The surface covered by this nanobody consists of a helix, a short strand and the adjoining loops of a WGR domain-containing protein from Eubacteriales. Aliphatic side chains line the helix and strand, with basic residues scattered among them. All structures and binding effects described here come from computation, not experiment.

The target sequence, possibly one domain of the full protein: MEKRILISKILLFRDKIERWRICINYISNADFVLGYGFDKDKKMWKVYENNERGLKYEEYFKSEEEALEKLYKKVKFCYRTIK

The starting nanobody: QVQLQESGGGLVAAGGSLRLSCAASGNLFSVFLMGWYRQAPGKERELVASILEDGSTVYADSVKGRFTISRDNAKNTVYLAMASLKPEDTAVYYCAAYYIDPNSDGYEINEIKVYWGQGTQVTVSS

Numbering runs sequentially along each chain and follows no antibody scheme. At the outset, the binder's CDR1 and CDR2 lie against the target helix, from Arg4 to Leu12. Its CDR3 reaches target Leu11 and Arg14 and runs alongside the strand, forming main-chain hydrogen bonds with Ile22 and Ile24. Each step changes the binder and is compared with the reference, the best design so far, which is initially the starting sequence.

The first step, L33I+S50G+I109Y, makes the modelled interaction much weaker. In the reference, binder Leu33 rests on target Ser8, Leu11 and Leu12, and Ser50 also meets Leu12. Binder Ile109 lies among target Leu11, Arg14, Ile22 and Ile24, where a tyrosine may be too bulky. The variant cannot be placed reliably, and no single change can be blamed.

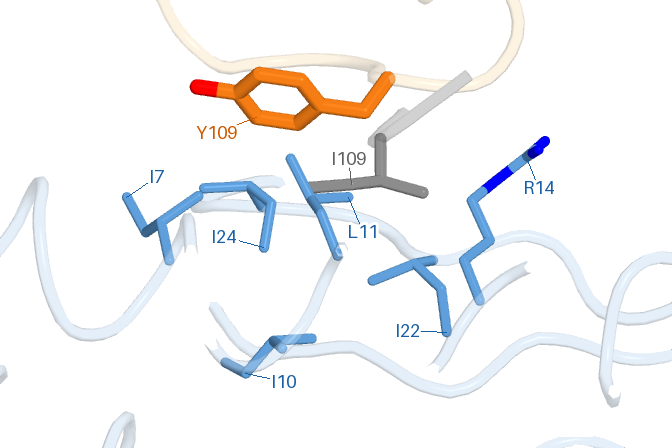
I109Y beside target Leu11, Arg14, Ile22 and Ile24, with the old side chain in gray, the new one in orange and target residues in blue. Dashes in these pictures mark polar contacts in a single prediction; the discussion ignores those that don't recur across predictions.

L33V+S50N+Y107G is predicted to be strongly deleterious. It shortens one helix contact, enlarges a polar residue beside target Leu12 and removes the CDR3 ring that lies on target Ile24. Glycine can still make main-chain hydrogen bonds, but it buries little surface and loosens a loop. No dependable binding geometry emerges to separate these effects.

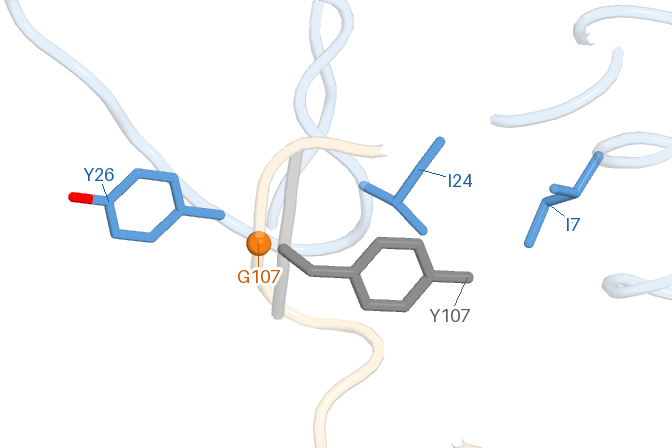
Y107G with target Ile7, Ile24 and Tyr26.

With F32Y+D54F+D105L, predicted binding is reduced. Binder Phe32 originally touches target Ser8 and Leu11, Asp54 touches Ile5, and Asp105 hydrogen-bonds to Asn25. None of the replacements keeps a persistent contact, and binder Leu52 and Asn110 lose theirs with target Lys9 and Arg14, respectively. Trading two carboxylates for hydrophobic groups yields no new packing here.

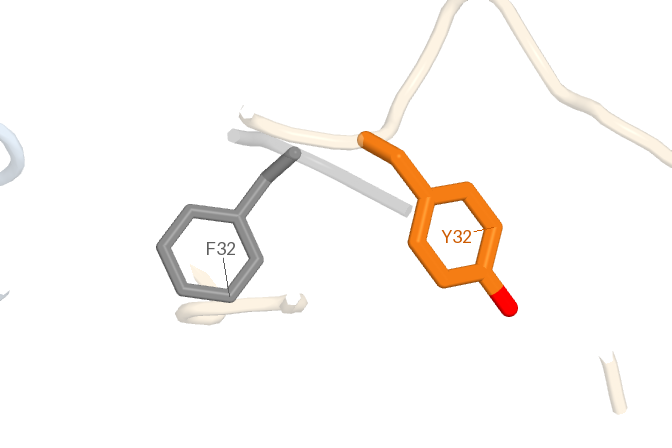
F32Y, with the old binder superposed on the new pose and no target residue near enough to be drawn.

Y107S alone leaves the nanobody far less likely to bind, by the model. The tyrosine both pairs its backbone with target Ile24 and packs against that residue. Serine could in principle preserve the pairing, yet no credible complex is found, which suggests that the backbone needs the support of the ring.

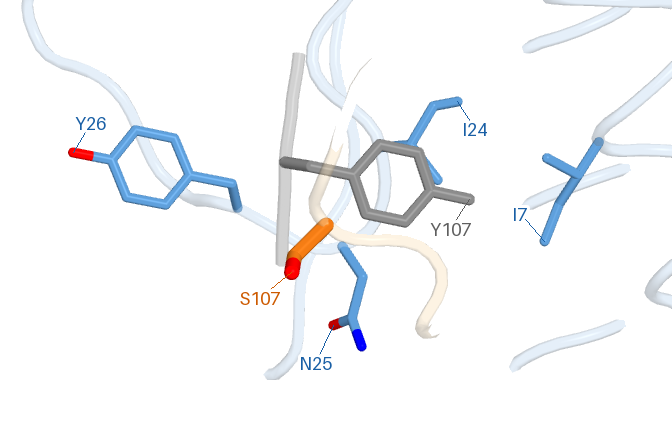
Y107S with target Ile7, Ile24, Asn25 and Tyr26.

The modelled interaction gets weaker with L52N+E53D+G106D. In CDR2, Asn52 hydrogen-bonds to target Ser8, replacing the leucine's packing across Ile5, Ser8 and Lys9, while Asp53 keeps the salt bridge to Arg4. In CDR3, Asp106 settles against target Asn25 and Tyr26, but neighbouring Asp105 loses its bond to Asn25. Binder Asn110 gains bonds to the target backbone at Trp20 and Ile22. The new polar contacts may not repay the lost nonpolar burial, though the three changes cannot be separated.

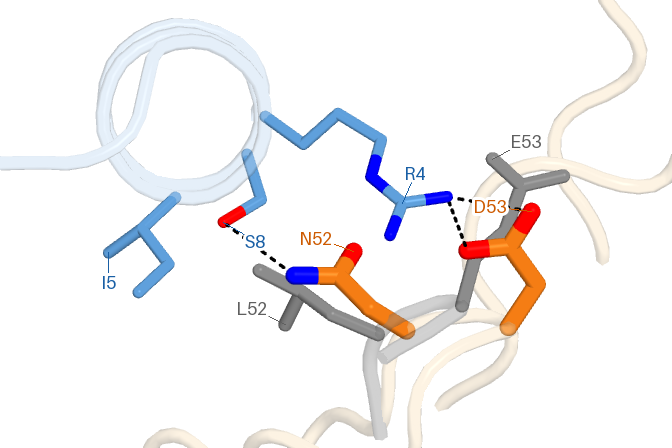
L52N+E53D near target Arg4, Ile5 and Ser8, with the old binder superposed on the new pose.

I109N sharply reduces predicted binding. The isoleucine bridges helix and strand, touching target Leu11 on one and Ile22 and Ile24 on the other, while its backbone pairs with Ile22. Asparagine is similar in size, but burying its amide among these hydrocarbons would probably cost hydration with little in return. The model finds no reliable placement.

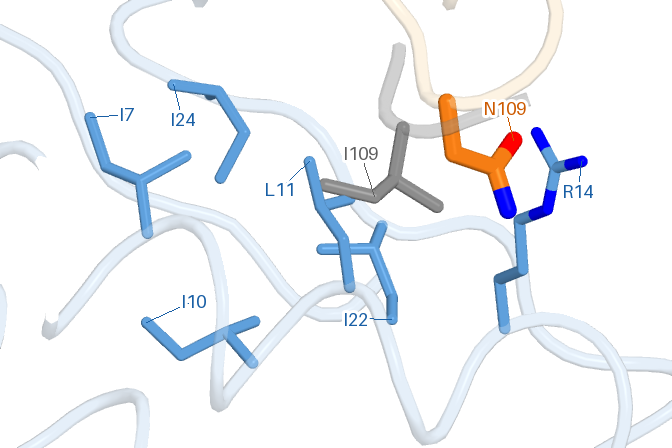
I109N with target Ile7, Ile10, Leu11, Arg14, Ile22 and Ile24.

For Y107N, the prediction is a strongly deleterious effect, again without a well-defined complex. An amide offers more bulk than serine but no broad nonpolar face to lay over target Ile24. This supports the inference that the position depends on hydrophobic packing.

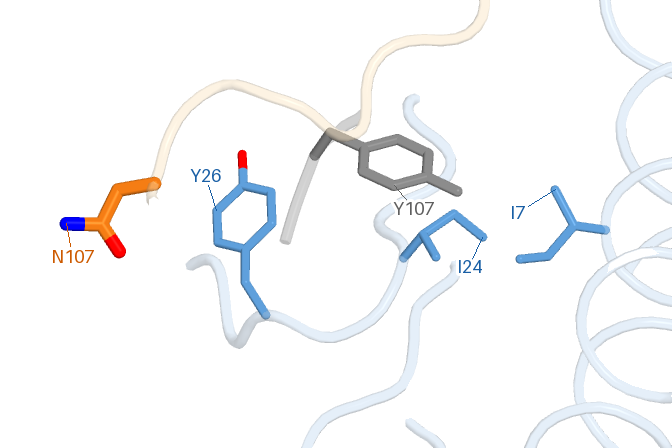
Y107N superposed on the earlier design's pose, with target Ile7, Ile24 and Tyr26.

L33A+Y98F+G106S makes the binder less likely to bind, by the model. In CDR3, Phe98 retains the tyrosine's contact with target Leu11, and Ser106 hydrogen-bonds to the backbone of Asn25 and touches Tyr26. Binder Ala33, however, loses the leucine's hold on the helix. The nanobody shifts, and its Phe32 leaves target Ser8 and Leu11. The truncation at 33 is a plausible cause, although it is not tested alone.

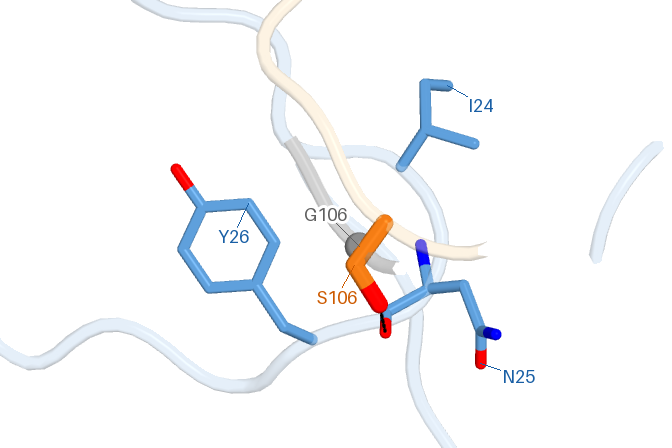
G106S with target Ile24, Asn25 and Tyr26.

G106L greatly weakens the modelled interaction. The glycine only grazes target Ile24, Asn25 and Tyr26, so there is little direct contact to lose, yet the variant has no trustworthy bound arrangement. The contacts do not explain this; leucine may disturb the local shape of CDR3.

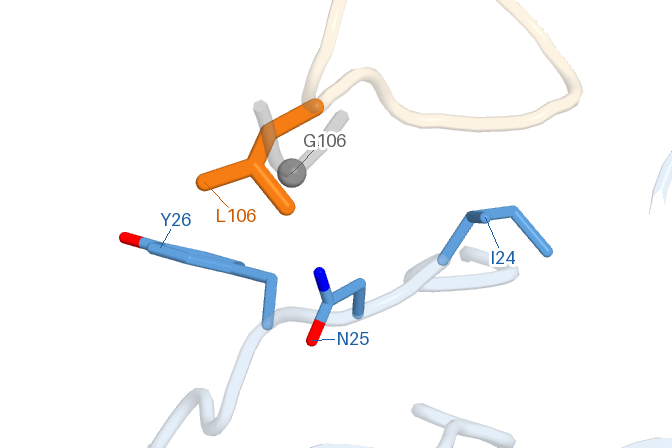
G106L with target Ile24, Asn25 and Tyr26.

Predicted binding is essentially unchanged by G106S+Y107F+E108D. Binder Ser106 again bonds to the backbone of target Asn25, and Phe107 keeps the pairing and packing with Ile24 while also reaching Ile7. The shorter Asp108 still touches target Arg21 but gives up the glutamate's contacts with Cys23 and Tyr26. Gains and losses may cancel, and the starting design remains the reference.

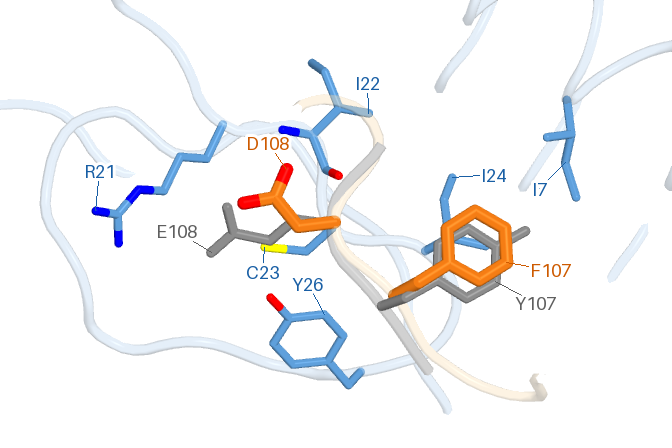
Y107F+E108D with target Ile7, Arg21, Ile22, Cys23, Ile24 and Tyr26.

A large fall in predicted binding follows E53R. The CDR2 glutamate forms a salt bridge with target Arg4, whereas arginine brings a like charge and finds no lasting partner. The binder moves, its Phe32 and Leu33 both losing target Leu11. Since aspartate preserves the bridge, negative charge here appears to help position the nanobody on the helix.

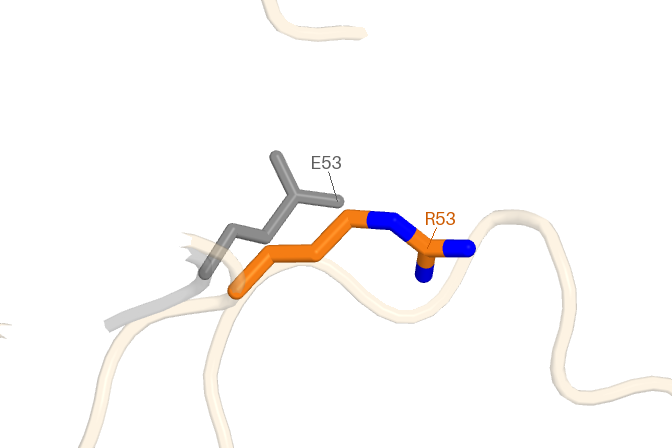
E53R, with the old binder superposed on the new pose and no target residue within drawing range.

Y107F on its own is predicted to be beneficial and becomes the reference. Phenylalanine keeps both the backbone pairing and the packing with target Ile24, and losing the hydroxyl may suit the ring to its nonpolar surroundings. Elsewhere, binder Ile109 reaches target Ile10 and the backbone of Phe32 bonds to Ser8. A few contacts lapse, including the bond from binder Asp105 to target Asn25, so the reason for the net gain is uncertain.

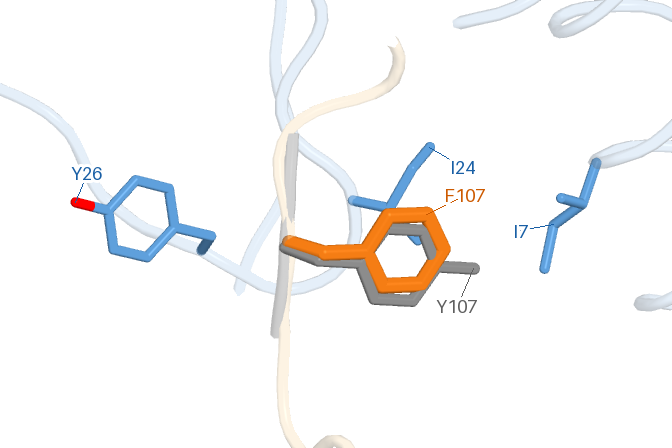
Y107F with target Ile7, Ile24 and Tyr26.

Against this reference, G106F+F107Y+I109S is predicted to be severely deleterious, and no reliable complex is obtained. It adds bulk at 106, restores the hydroxyl at 107 and puts a small polar residue where isoleucine spans the target's helix and strand. The result with asparagine makes Ser109 a suspect, but all three changes may contribute.

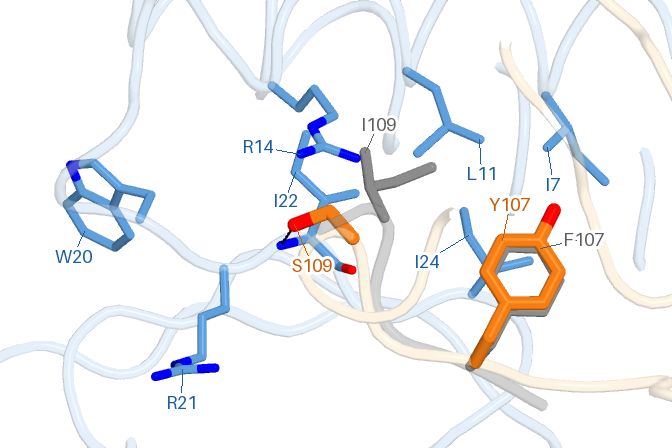
I109S+F107Y with target Ile7, Leu11, Arg14, Trp20, Arg21, Ile22 and Ile24.

The nanobody is much less likely to bind, by the model, after D54M+F107I+I109W. Methionine replaces the aspartate beside target Ile5, a branched chain replaces the ring on Ile24, and a large indole replaces the isoleucine next to Leu11 and Ile22. All the new residues are hydrophobic, yet the binder's position is left unresolved, suggesting that shape matters as well.

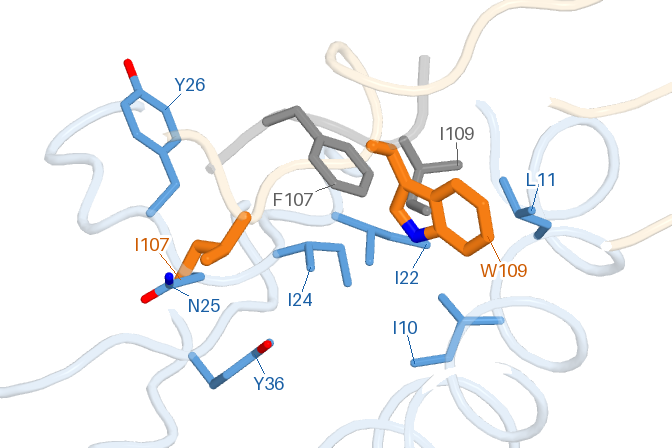
I109W+F107I superposed on the earlier design's pose, with target Ile10, Leu11, Ile22, Ile24, Asn25, Tyr26 and Tyr36.

With V58N+Y98F+E111D, the modelled interaction gets stronger, and all three changes pass into the reference. Binder Phe98 touches target Arg14 as well as Leu11. Asn58 only brushes target Leu12, where valine packed, and position 111 makes no regular contact before or after. CDR3 also engages more widely: Ile109 reaches target Phe13, Asn110 bonds to the backbone of Asp15, and Val114 meets Arg14. Phe98 has the most visible role, but the gain belongs to the combination.

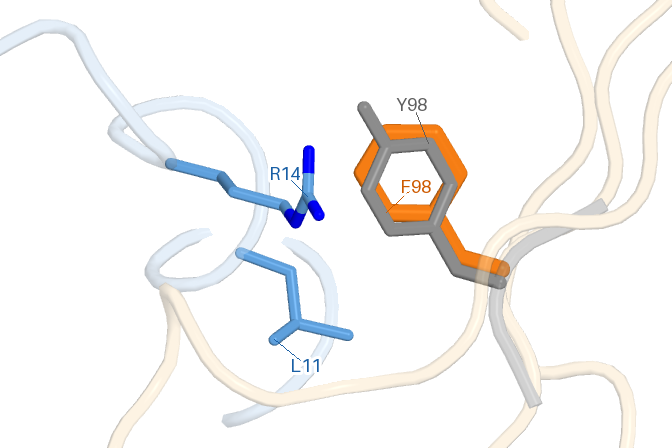
Y98F with target Leu11 and Arg14.

F32K reduces predicted binding by a wide margin. In the current reference, this CDR1 phenylalanine lies against target Arg4 and Ile7, and its backbone bonds to Ser8. Lysine keeps none of these contacts, and the backbone of binder Phe29 loses its bond to Arg4. A flexible cation is probably a poor substitute for a ring between an arginine and an isoleucine.

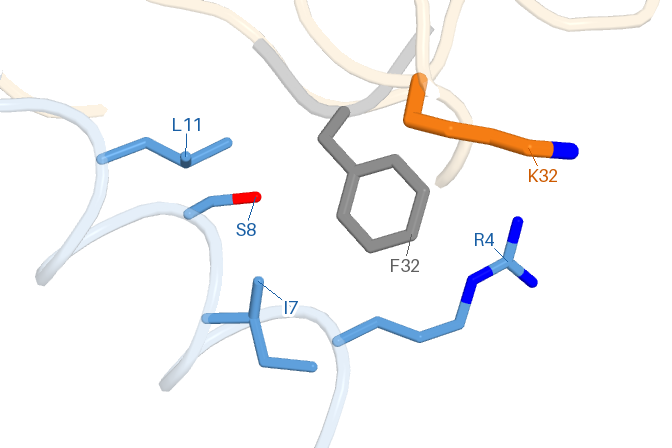
F32K with target Arg4, Ile7, Ser8 and Leu11.

G106F, now made alone, is predicted to be deleterious. The ring packs against target Asn25 and Tyr26, which glycine hardly reaches, but binder Glu108 loses Cys23 and Tyr26, and Ile109 loses Phe13. The added contact seems to come at the expense of neighbouring ones. Size alone does not account for this position, since the smaller leucine fares worse against its own reference.

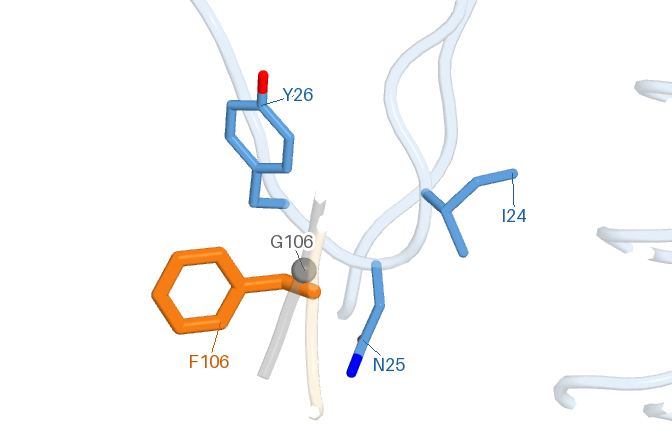
G106F with target Ile24, Asn25 and Tyr26.

The modelled interaction becomes far weaker with F98S. The ring covers target Leu11 and Arg14, while serine scarcely reaches Leu11. The binder shifts and CDR1 loosens: Phe29 and Phe32 lose their backbone bonds to the helix, and Leu33 leaves target Leu12. Because both tyrosine and phenylalanine are accommodated, aromatic bulk here probably helps seat the nanobody.

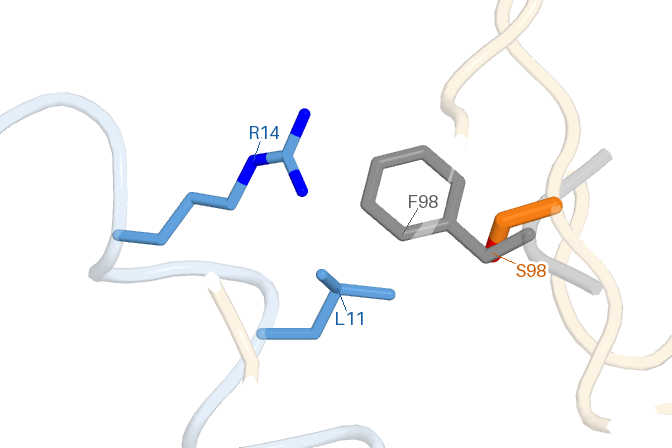
F98S with target Leu11 and Arg14.

Predicted binding is reduced by S50T. In the reference, this CDR2 serine makes only glancing contact with target Leu12, and threonine makes equally little with Ser8. The binder nevertheless repositions, bringing its Leu47 onto target Leu11 and Leu12 while Leu33 loses Leu11 and the CDR1 backbone bonds to Arg4 and Ser8 break. There may be little room for the extra methyl group.

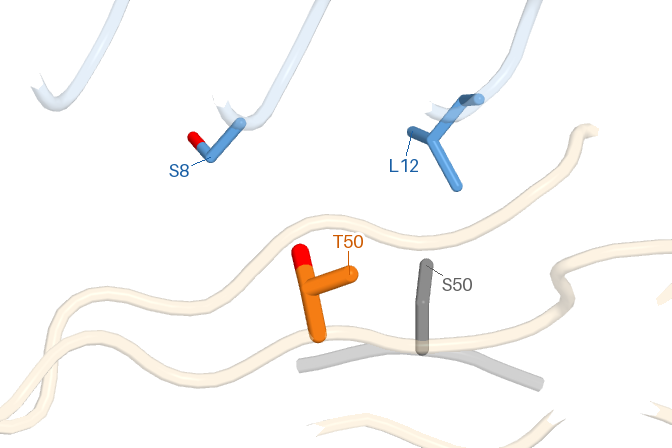
S50T with target Ser8 and Leu12.

The best design overall carries V58N+Y98F+Y107F+E111D. Its predicted binding is greatly improved over the start, and its interface is modelled with confidence.

Its sequence: QVQLQESGGGLVAAGGSLRLSCAASGNLFSVFLMGWYRQAPGKERELVASILEDGSTNYADSVKGRFTISRDNAKNTVYLAMASLKPEDTAVYYCAAFYIDPNSDGFEINDIKVYWGQGTQVTVSS

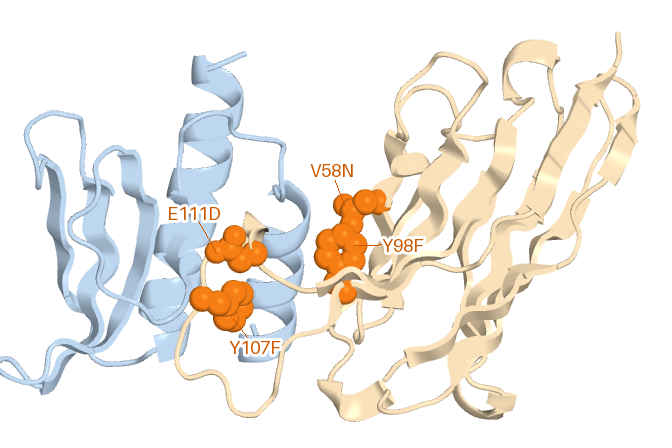
The final complex, with the target in pale blue, the binder in pale orange and side chains that differ from the start as orange spheres.

The predictions favor a binder that pairs its CDR3 backbone with the target strand at Ile22 and Ile24 and supports that pairing with fitted nonpolar side chains. Binder position 107 prefers an aromatic ring over target Ile24, phenylalanine ahead of tyrosine. Position 109 does best with isoleucine between helix and strand; asparagine is strongly disfavored, and the other replacements appear only in unfavorable combinations. Glutamate at 108 spans target Arg21, Cys23 and Tyr26, forming a salt bridge with the arginine in the best design.

Along the target helix, the predictions favor an aromatic residue at binder position 98 against Leu11 and Arg14, phenylalanine at 32 beside Arg4 and Ile7, and an acid at 53 opposite Arg4. Leucines at binder positions 33 and 52 complete the packing, though their alternatives are tested only alongside other changes. The model argues against small polar residues at 98, 107 or 109, positive charge at 32 or 53, large hydrophobic groups at 106, and even an added methyl at 50.